Biochemist: The target is the SseB protein N-terminal domain-containing protein from bacteria, possibly just one domain of it, and the design is a 66-residue minibinder.

Target sequence: MGLFNKILNKKQDAQPLMQNNTEDPIENIDGISLLDRHEKGLLDDNSFLRSFGKVKVYYSTPFGDYKDGGSKLFVLPAHNKTAYLPVFTSSARAMEFYEKVGRIGFIIMENSFVSFLTSTKIMNEGNSPIKMGAVIDPGYYGVTIDADILDTVINIMK

Starting binder: MLKIKEAKLPKFVSSASVDKGNRLVITFDGKVRPFMLNPEQPKQKVEVFLKYKGKLYPFTVLIEKE

Structure prediction before any mutation:
Amino acid sequence: MGLFNKILNKKQDAQPLMQNNTEDPIENIDGISLLDRHEKGLLDDNSFLRSFGKVKVYYSTPFGDYKDGGSKLFVLPAHNKTAYLPVFTSSARAMEFYEKVGRIGFIIMENSFVSFLTSTKIMNEGNSPIKMGAVIDPGYYGVTIDADILDTVINIMK
Amino acid sequence: MLKIKEAKLPKFVSSASVDKGNRLVITFDGKVRPFMLNPEQPKQKVEVFLKYKGKLYPFTVLIEKE
């Protein structure tokens, strides 16, 4: 169950009233700072999503081949016919995760979080029996975005 | 087509290239390891981690779409 289900109808309540000063920290804040502020209730869902879309995230391939068993798609199970692609706020967290899983080889790529979600949405538009969302920093913050709200979340991040 | 623009390969790596299926294919220790890339990212920095003789070796590969 994702934290961000059904956020559509709350956008108008998030208008800033004074503002110029609050936007500088967002442009310079790394993803860990946004996650921490959101977890502590200092940042509402829409503001978090808007800012986090621009954050550089790290991830391994969602697909691979199965030669030597180390190239299979790695996903975390979710509810009924859905799963989460793991994505990380640092290369070190990504490396730690895949090393613990015991892979003999892996790659870590980087992109903005909104680009990562857009690629995930495109993958879901295929004829896949499992639809993918994302989980940010599994084992740490563990923030989930379910597959069925990807369009809504991506639109907030634009 | 995605291609390797720049890489400093460990000496135990015998080859690295991107194939027609957008996989970064690395050969080391007599084994071929394909890693699927994101074809929609025309310029990407990829960190590769290979376990060789009990130690993890990181290196960076810069990849660009031609």

What does the site look like?

Structural biologist: It centers on an exposed target strand, Gly105 to Asn111, with loop residue Ile104 just before it and helix residues Ser91, Met95 and Glu99 alongside. The binder's fifth strand pairs with it through backbone hydrogen bonds. These structures are computed rather than measured, so read every effect on binding as a prediction.

Biochemist: The starting design is our running best. What happens when the first step applies p.Met36His and p.Glu47Phe?

Structural biologist: The pair is predicted to weaken binding. In the binder's fourth strand, His36 still rests against target Phe63 and adds a backbone hydrogen bond to Thr61. In the fifth, Phe47 keeps the backbone pairing with target Ile108 and contacts Tyr58, Ile108 and Glu110, but loses glutamate's hydrogen bond to Ser91. That polar loss may matter, though either edit could be responsible.

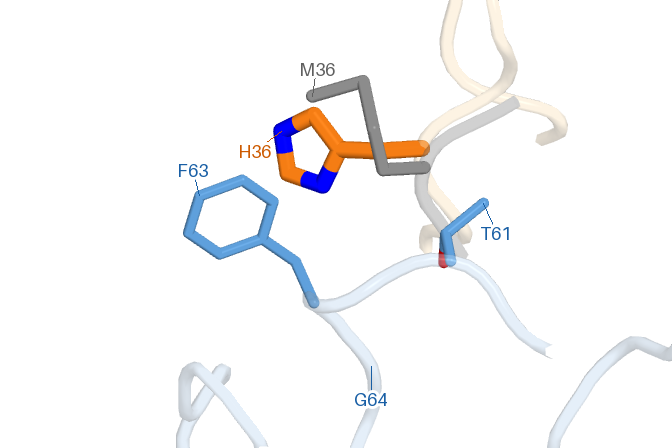
The p.Met36His edit near target Thr61, Phe63 and Gly64, with the old side chain gray, the new one orange and target residues blue. These views use one predicted model apiece and draw its polar contacts as dashes; some don't hold up in repeat predictions, and the text doesn't count them.

Biochemist: What about p.Phe49Met, in the pairing strand?

Structural biologist: Predicted binding is essentially unchanged, so the running best stays. Binder Phe49 lies against target Met95, Phe106 and Ile108. Methionine loses Ile108 but keeps the others and the backbone bond to Phe106, while binder Gln41 loses its hydrogen bond to target Asn111. A long, flexible, nonpolar chain seems an adequate substitute for the ring.

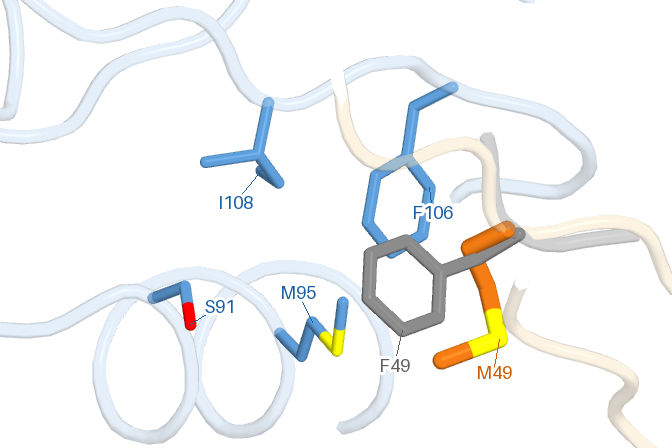
The p.Phe49Met edit among target Ser91, Met95, Phe106 and Ile108.

Biochemist: And p.Pro34Leu together with p.Phe49Leu?

Structural biologist: That variant is predicted to bind more weakly. Binder residue 34 only grazes target Asp65 either way, and Leu49 keeps all of phenylalanine's partners. The contacts don't explain the loss, and neither edit can be singled out.

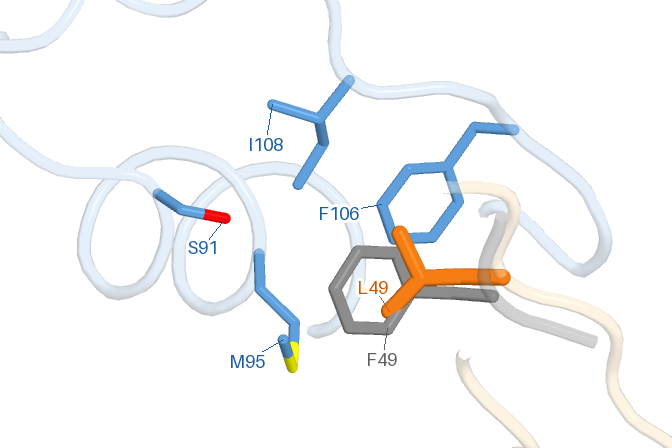
The p.Phe49Leu edit beside target Met95, Phe106 and Ile108.

Biochemist: The next step combines p.Phe49Val and p.Lys51Phe.

Structural biologist: Together they are predicted to destabilize the complex. The binder sits differently: residue 49 now pairs its backbone with target Ile108 instead of Phe106, and residue 51 with Phe106 instead of Ile104. Val49 loses the nonpolar contacts, while Phe51 leans on target Ile104 and Phe106. The strand may slide to let the new ring replace the lost one.

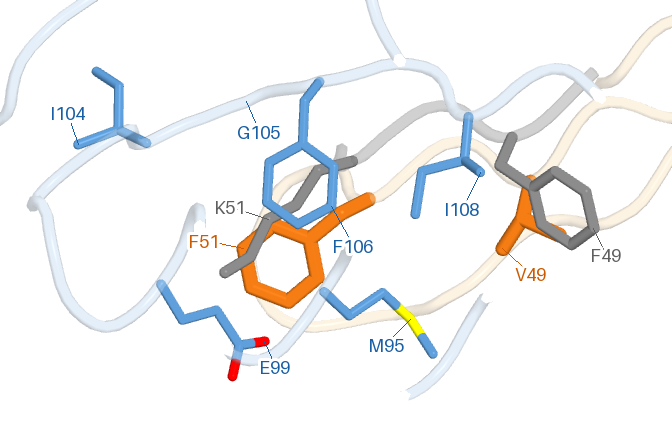
The p.Phe49Val and p.Lys51Phe edits near target Met95, Ile104, Phe106 and Ile108, with the old binder overlaid on the new pose.

Biochemist: How does p.Val46Glu fare?

Structural biologist: It is predicted to weaken binding. Binder Val46, in the pairing strand, nestles against target Ile107 and Met109, whereas glutamate keeps only Ile107. Binder Leu24 gains contact with Ile107, but Gln41 loses its bond to target Asn111. A charge is probably costly against this greasy face.

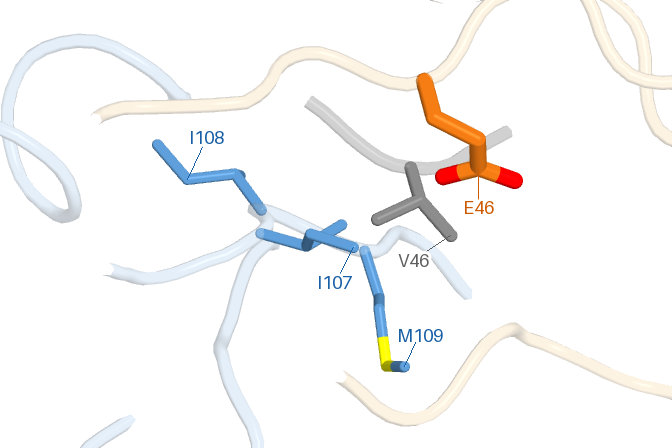
The p.Val46Glu edit next to target Ile107, Ile108 and Met109.

Biochemist: What does p.Phe49Gln do?

Structural biologist: This binder is also predicted to bind more weakly. Gln49 gives up the nonpolar contacts and hydrogen-bonds to target Ser91, and the pose shifts, with its backbone pairing to Ile108. Since similarly sized methionine is tolerated, polarity is the likely problem.

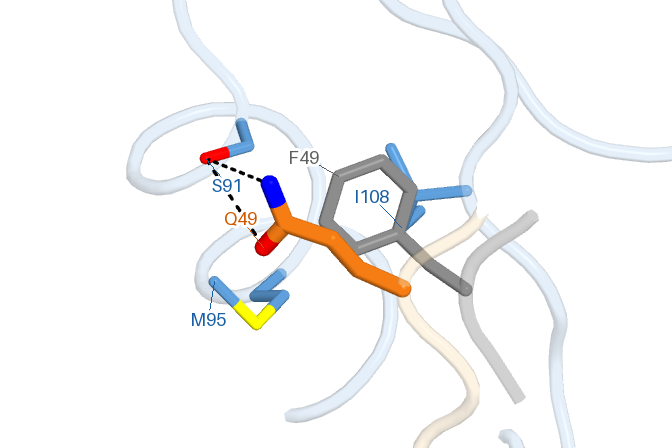
The p.Phe49Gln edit near target Ser91, Met95 and Ile108, with the old binder overlaid on the new pose.

Biochemist: Next come p.Pro34Asp and p.Leu37Phe.

Structural biologist: They are predicted to destabilize the complex severely, leaving no reliable placement for the binder. Originally, binder Pro34 skims target Asp65, and loop residue Leu37 skims Ile107. Charge repulsion from the aspartate or crowding by the ring is conceivable, but both are guesses.

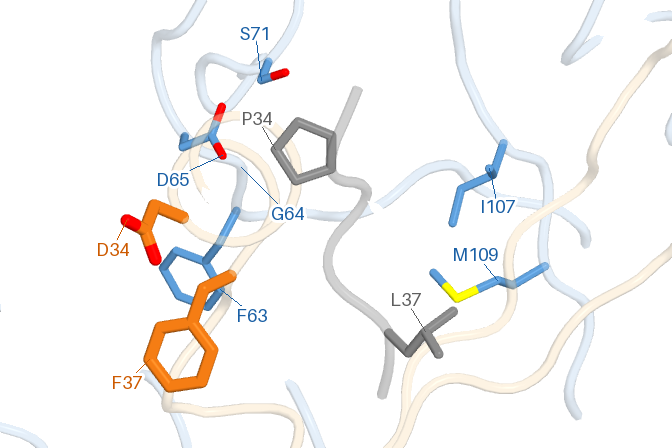
The p.Leu37Phe and p.Pro34Asp edits near target Phe63, Asp65, Ile107 and Met109, with the variant overlaid on the earlier pose.

Biochemist: What follows from p.Phe35Leu with p.Glu47Gln?

Structural biologist: The variant is predicted to bind far more weakly, and its position is uncertain. In the running best, binder Phe35 in the fourth strand covers target Gly105, Phe106 and Ile107. Leucine may fill the space over glycine less well than a flat ring, but the second edit also removes a charge beside target Ser91.

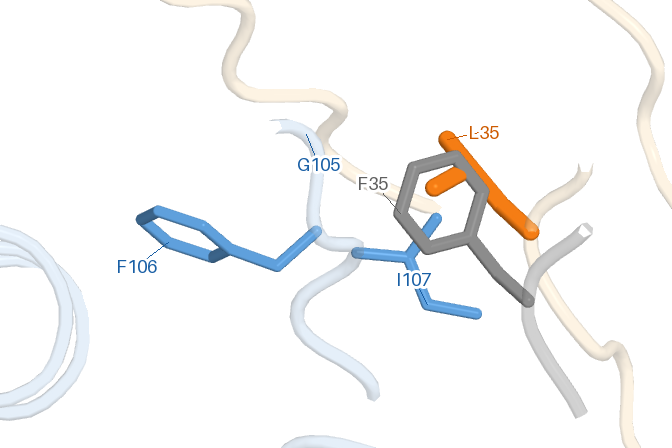
The p.Phe35Leu edit over target Gly105, Phe106 and Ile107.

Biochemist: And p.Gln44Ala with p.Glu47Gln?

Structural biologist: Again, the edits are predicted to weaken binding greatly, with no trustworthy arrangement to inspect. Binder Gln44 has only marginal contact with target Met109. Suspicion falls on Gln47, shared with the previous step, although it is not isolated in either.

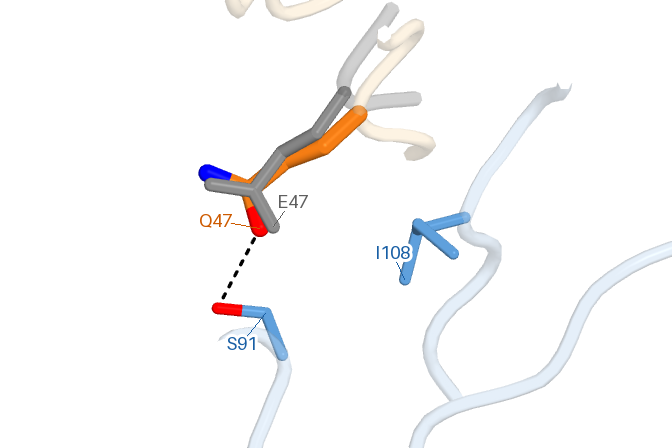
The p.Glu47Gln edit beside target Ser91 and Ile108.

Biochemist: Now take p.Leu37His with p.Phe49Met.

Structural biologist: The combination is predicted to destabilize the complex substantially, and the binder's placement is unresolved. Because Met49 alone is tolerated, His37 is implicated, at least in this pairing. Binder Leu37 only brushes target Ile107, so it might matter more for shaping its own loop.

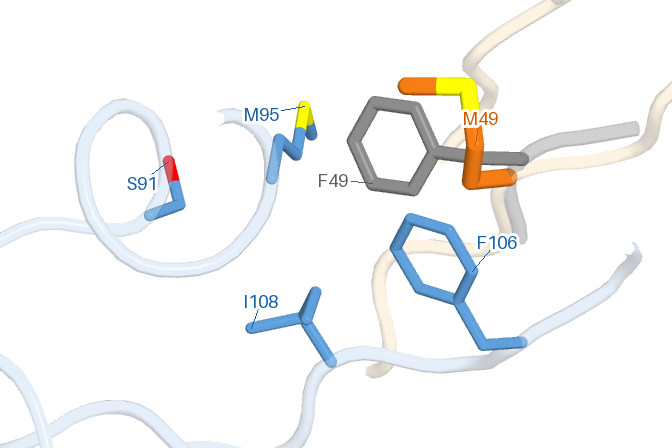
The p.Phe49Met edit near target Ser91, Met95, Phe106 and Ile108.

Biochemist: What about p.Lys45Glu and p.Glu47Val, both in the pairing strand?

Structural biologist: This design is predicted to bind much more weakly, without a dependable pose. Binder Lys45 lies at the fringe of target Ile108, Met109 and Glu110, so reversing its charge could repel Glu110. Val47, meanwhile, has no side-chain group to bond with target Ser91. Either could contribute.

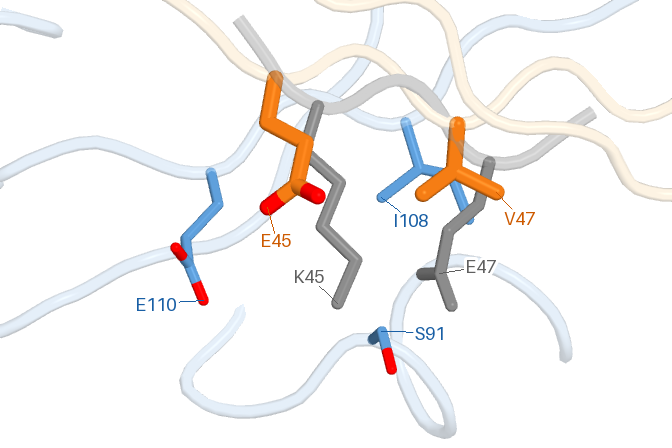
The p.Glu47Val and p.Lys45Glu edits near target Ser91, Ile108 and Glu110.

Biochemist: How does p.Phe49Tyr compare?

Structural biologist: It is predicted to strengthen binding greatly, and becomes the running best. Binder Tyr49 keeps the contacts with target Met95, Phe106 and Ile108 and the backbone pairing, while Gln41 loses its bond to target Asn111. The ring preserves the nonpolar fit and the hydroxyl may suit an edge exposed to water, but no new contact explains so large a gain.

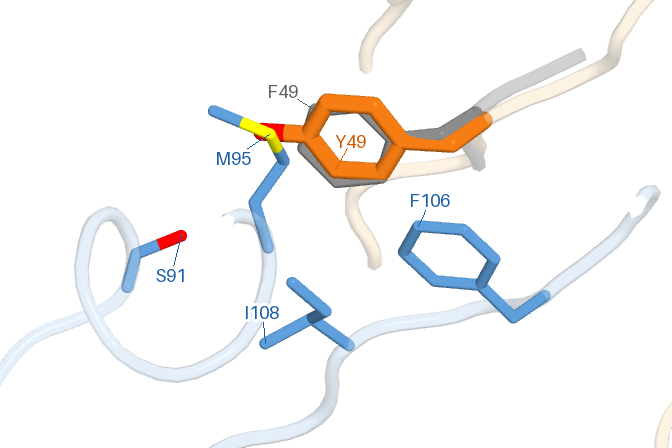
The p.Phe49Tyr edit among target Ser91, Met95, Phe106 and Ile108.

Biochemist: With Tyr49 in place, what do p.Phe28Tyr and p.Glu40Asp do?

Structural biologist: They are predicted to stabilize the complex, and both carry forward. In the binder's third strand, Tyr28 just reaches target Ile104, where phenylalanine has no lasting contact. In the loop, the shorter Asp40 loses a faint contact with target Ser119. Such small differences don't reveal which edit helps, or why.

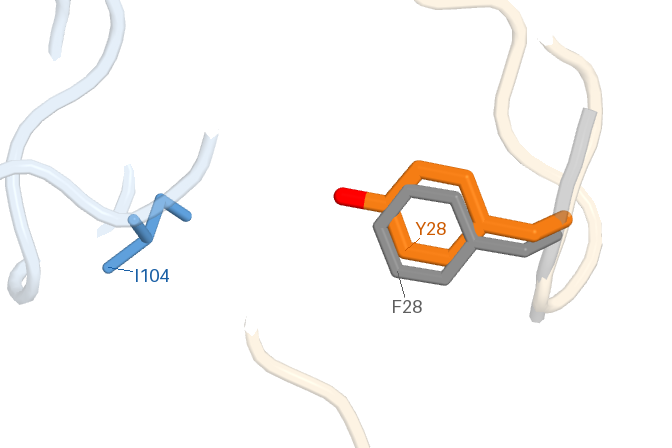
The p.Phe28Tyr edit near target Ile104.

Biochemist: The next step pairs p.Phe35Met with p.Leu56Tyr.

Structural biologist: That pair is predicted to weaken binding sharply. Binder Met35 keeps target Phe106 and Ile107 but loses Gly105, and binder Val46 loses Ile107. In the sixth strand, Tyr56 retains leucine's contacts with target Glu99 and Phe106 and adds a hydrogen bond to the Arg103 backbone. Looser packing along the target strand may outweigh that bond, though the edits aren't separated.

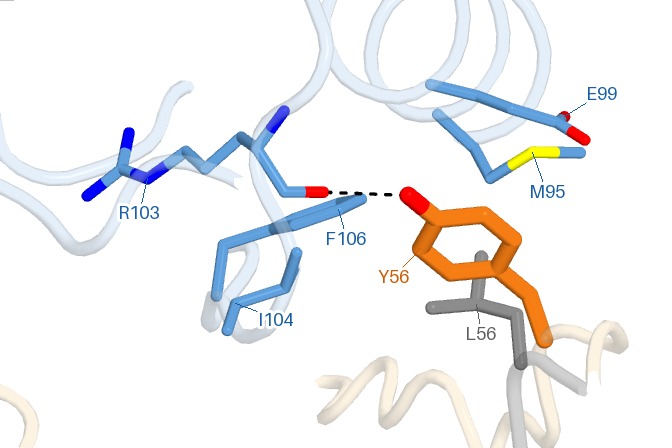
The p.Leu56Tyr edit near target Glu99, Arg103 and Phe106.

Biochemist: And p.Lys55Arg, in the sixth strand?

Structural biologist: It is predicted to leave binding about the same, and is not kept. Neither side chain engages the target steadily, and the positive charge is preserved.

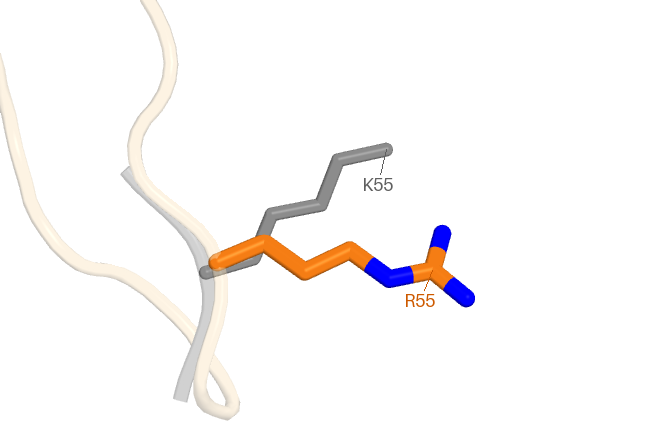
The p.Lys55Arg edit, with no target residue close enough to be drawn.

Biochemist: What happens with p.Asn38Asp and p.Pro39Thr, in the loop?

Structural biologist: The variant is predicted to bind more tightly, making it the new running best. By this stage, binder Asn38 only brushes target Tyr59, Met109, Asn111 and Ser119. Asp38 hydrogen-bonds to Tyr59 and sits against both Tyr59 and Met109, while binder Asp40 gains a hydrogen bond to Asn111. Carboxylates are good acceptors for such hydroxyl and amide groups. Residue 39 has no steady contact either way, but replacing proline may let the loop settle, so the credit stays with the pair.

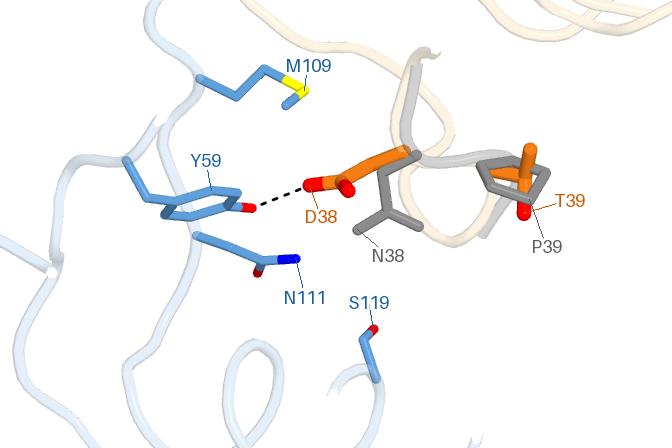
The p.Asn38Asp and p.Pro39Thr edits near target Tyr59, Met109, Asn111 and Ser119.

Biochemist: What does p.Leu50Trp do in the pairing strand?

Structural biologist: It is predicted to destabilize the complex, so Leu50 stays. The binder's leucine just grazes target Ile104, whereas tryptophan presses against Gly105, and binder Asp38 loses contact with target Met109. The bulky ring may nudge the binder at the loop's expense.

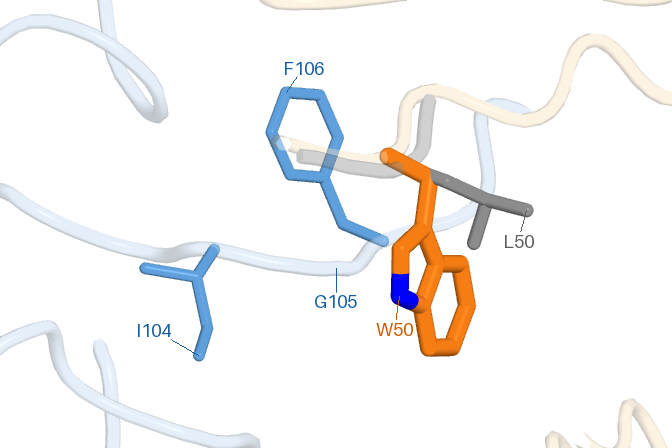
The p.Leu50Trp edit beside target Ile104, Gly105 and Phe106.

Biochemist: Which design is the best overall?

Structural biologist: The one carrying p.Phe28Tyr, p.Asn38Asp, p.Pro39Thr, p.Glu40Asp and p.Phe49Tyr. It is predicted to bind far more tightly than the starting design, with a confidently modeled interface.

Final binder: MLKIKEAKLPKFVSSASVDKGNRLVITYDGKVRPFMLDTDQPKQKVEVYLKYKGKLYPFTVLIEKE

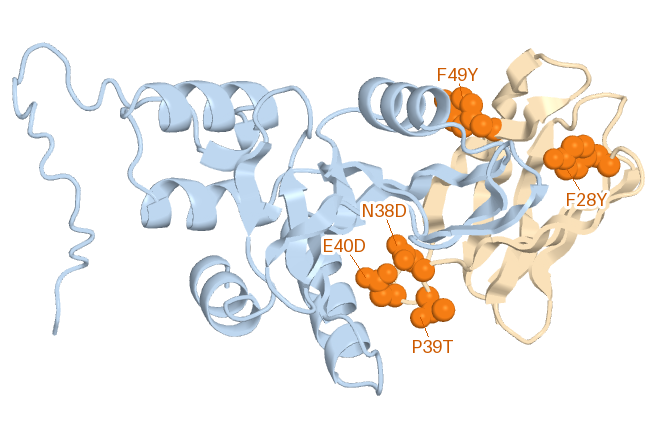
The whole final complex, with the target pale blue, the binder pale orange and side chains that differ from the start as orange spheres.

Biochemist: So what does this target want from a binder?

Structural biologist: The predictions favor a strand whose residues 47, 49 and 51 pair their backbones with target Ile108, Phe106 and Ile104. Tyrosine does best at binder position 49, against target Met95, Phe106 and Ile108, with phenylalanine and methionine behind it. They favor nonpolar Val46 and Val48 against target Ile107, Phe35 over Gly105, and Leu56 beside Glu99 and Phe106, although Val48 is untested and the last two change only alongside other edits.

Around that core, they favor polar partners: binder Asp38 for target Tyr59, Asp40 for Asn111, Gln41 for the Glu110 backbone, and the unedited Arg33 for a salt bridge with Asp65. Keeping binder Glu47 and Leu37 looks prudent, since every variant replacing either is predicted to bind more weakly, though always with a second edit present.

The predictions disfavor a negative charge at binder position 46, glutamine at 49, tryptophan at 50, and edits that shift the strand pairing. An added contact alone does not assure a predicted gain, especially when existing packing is lost.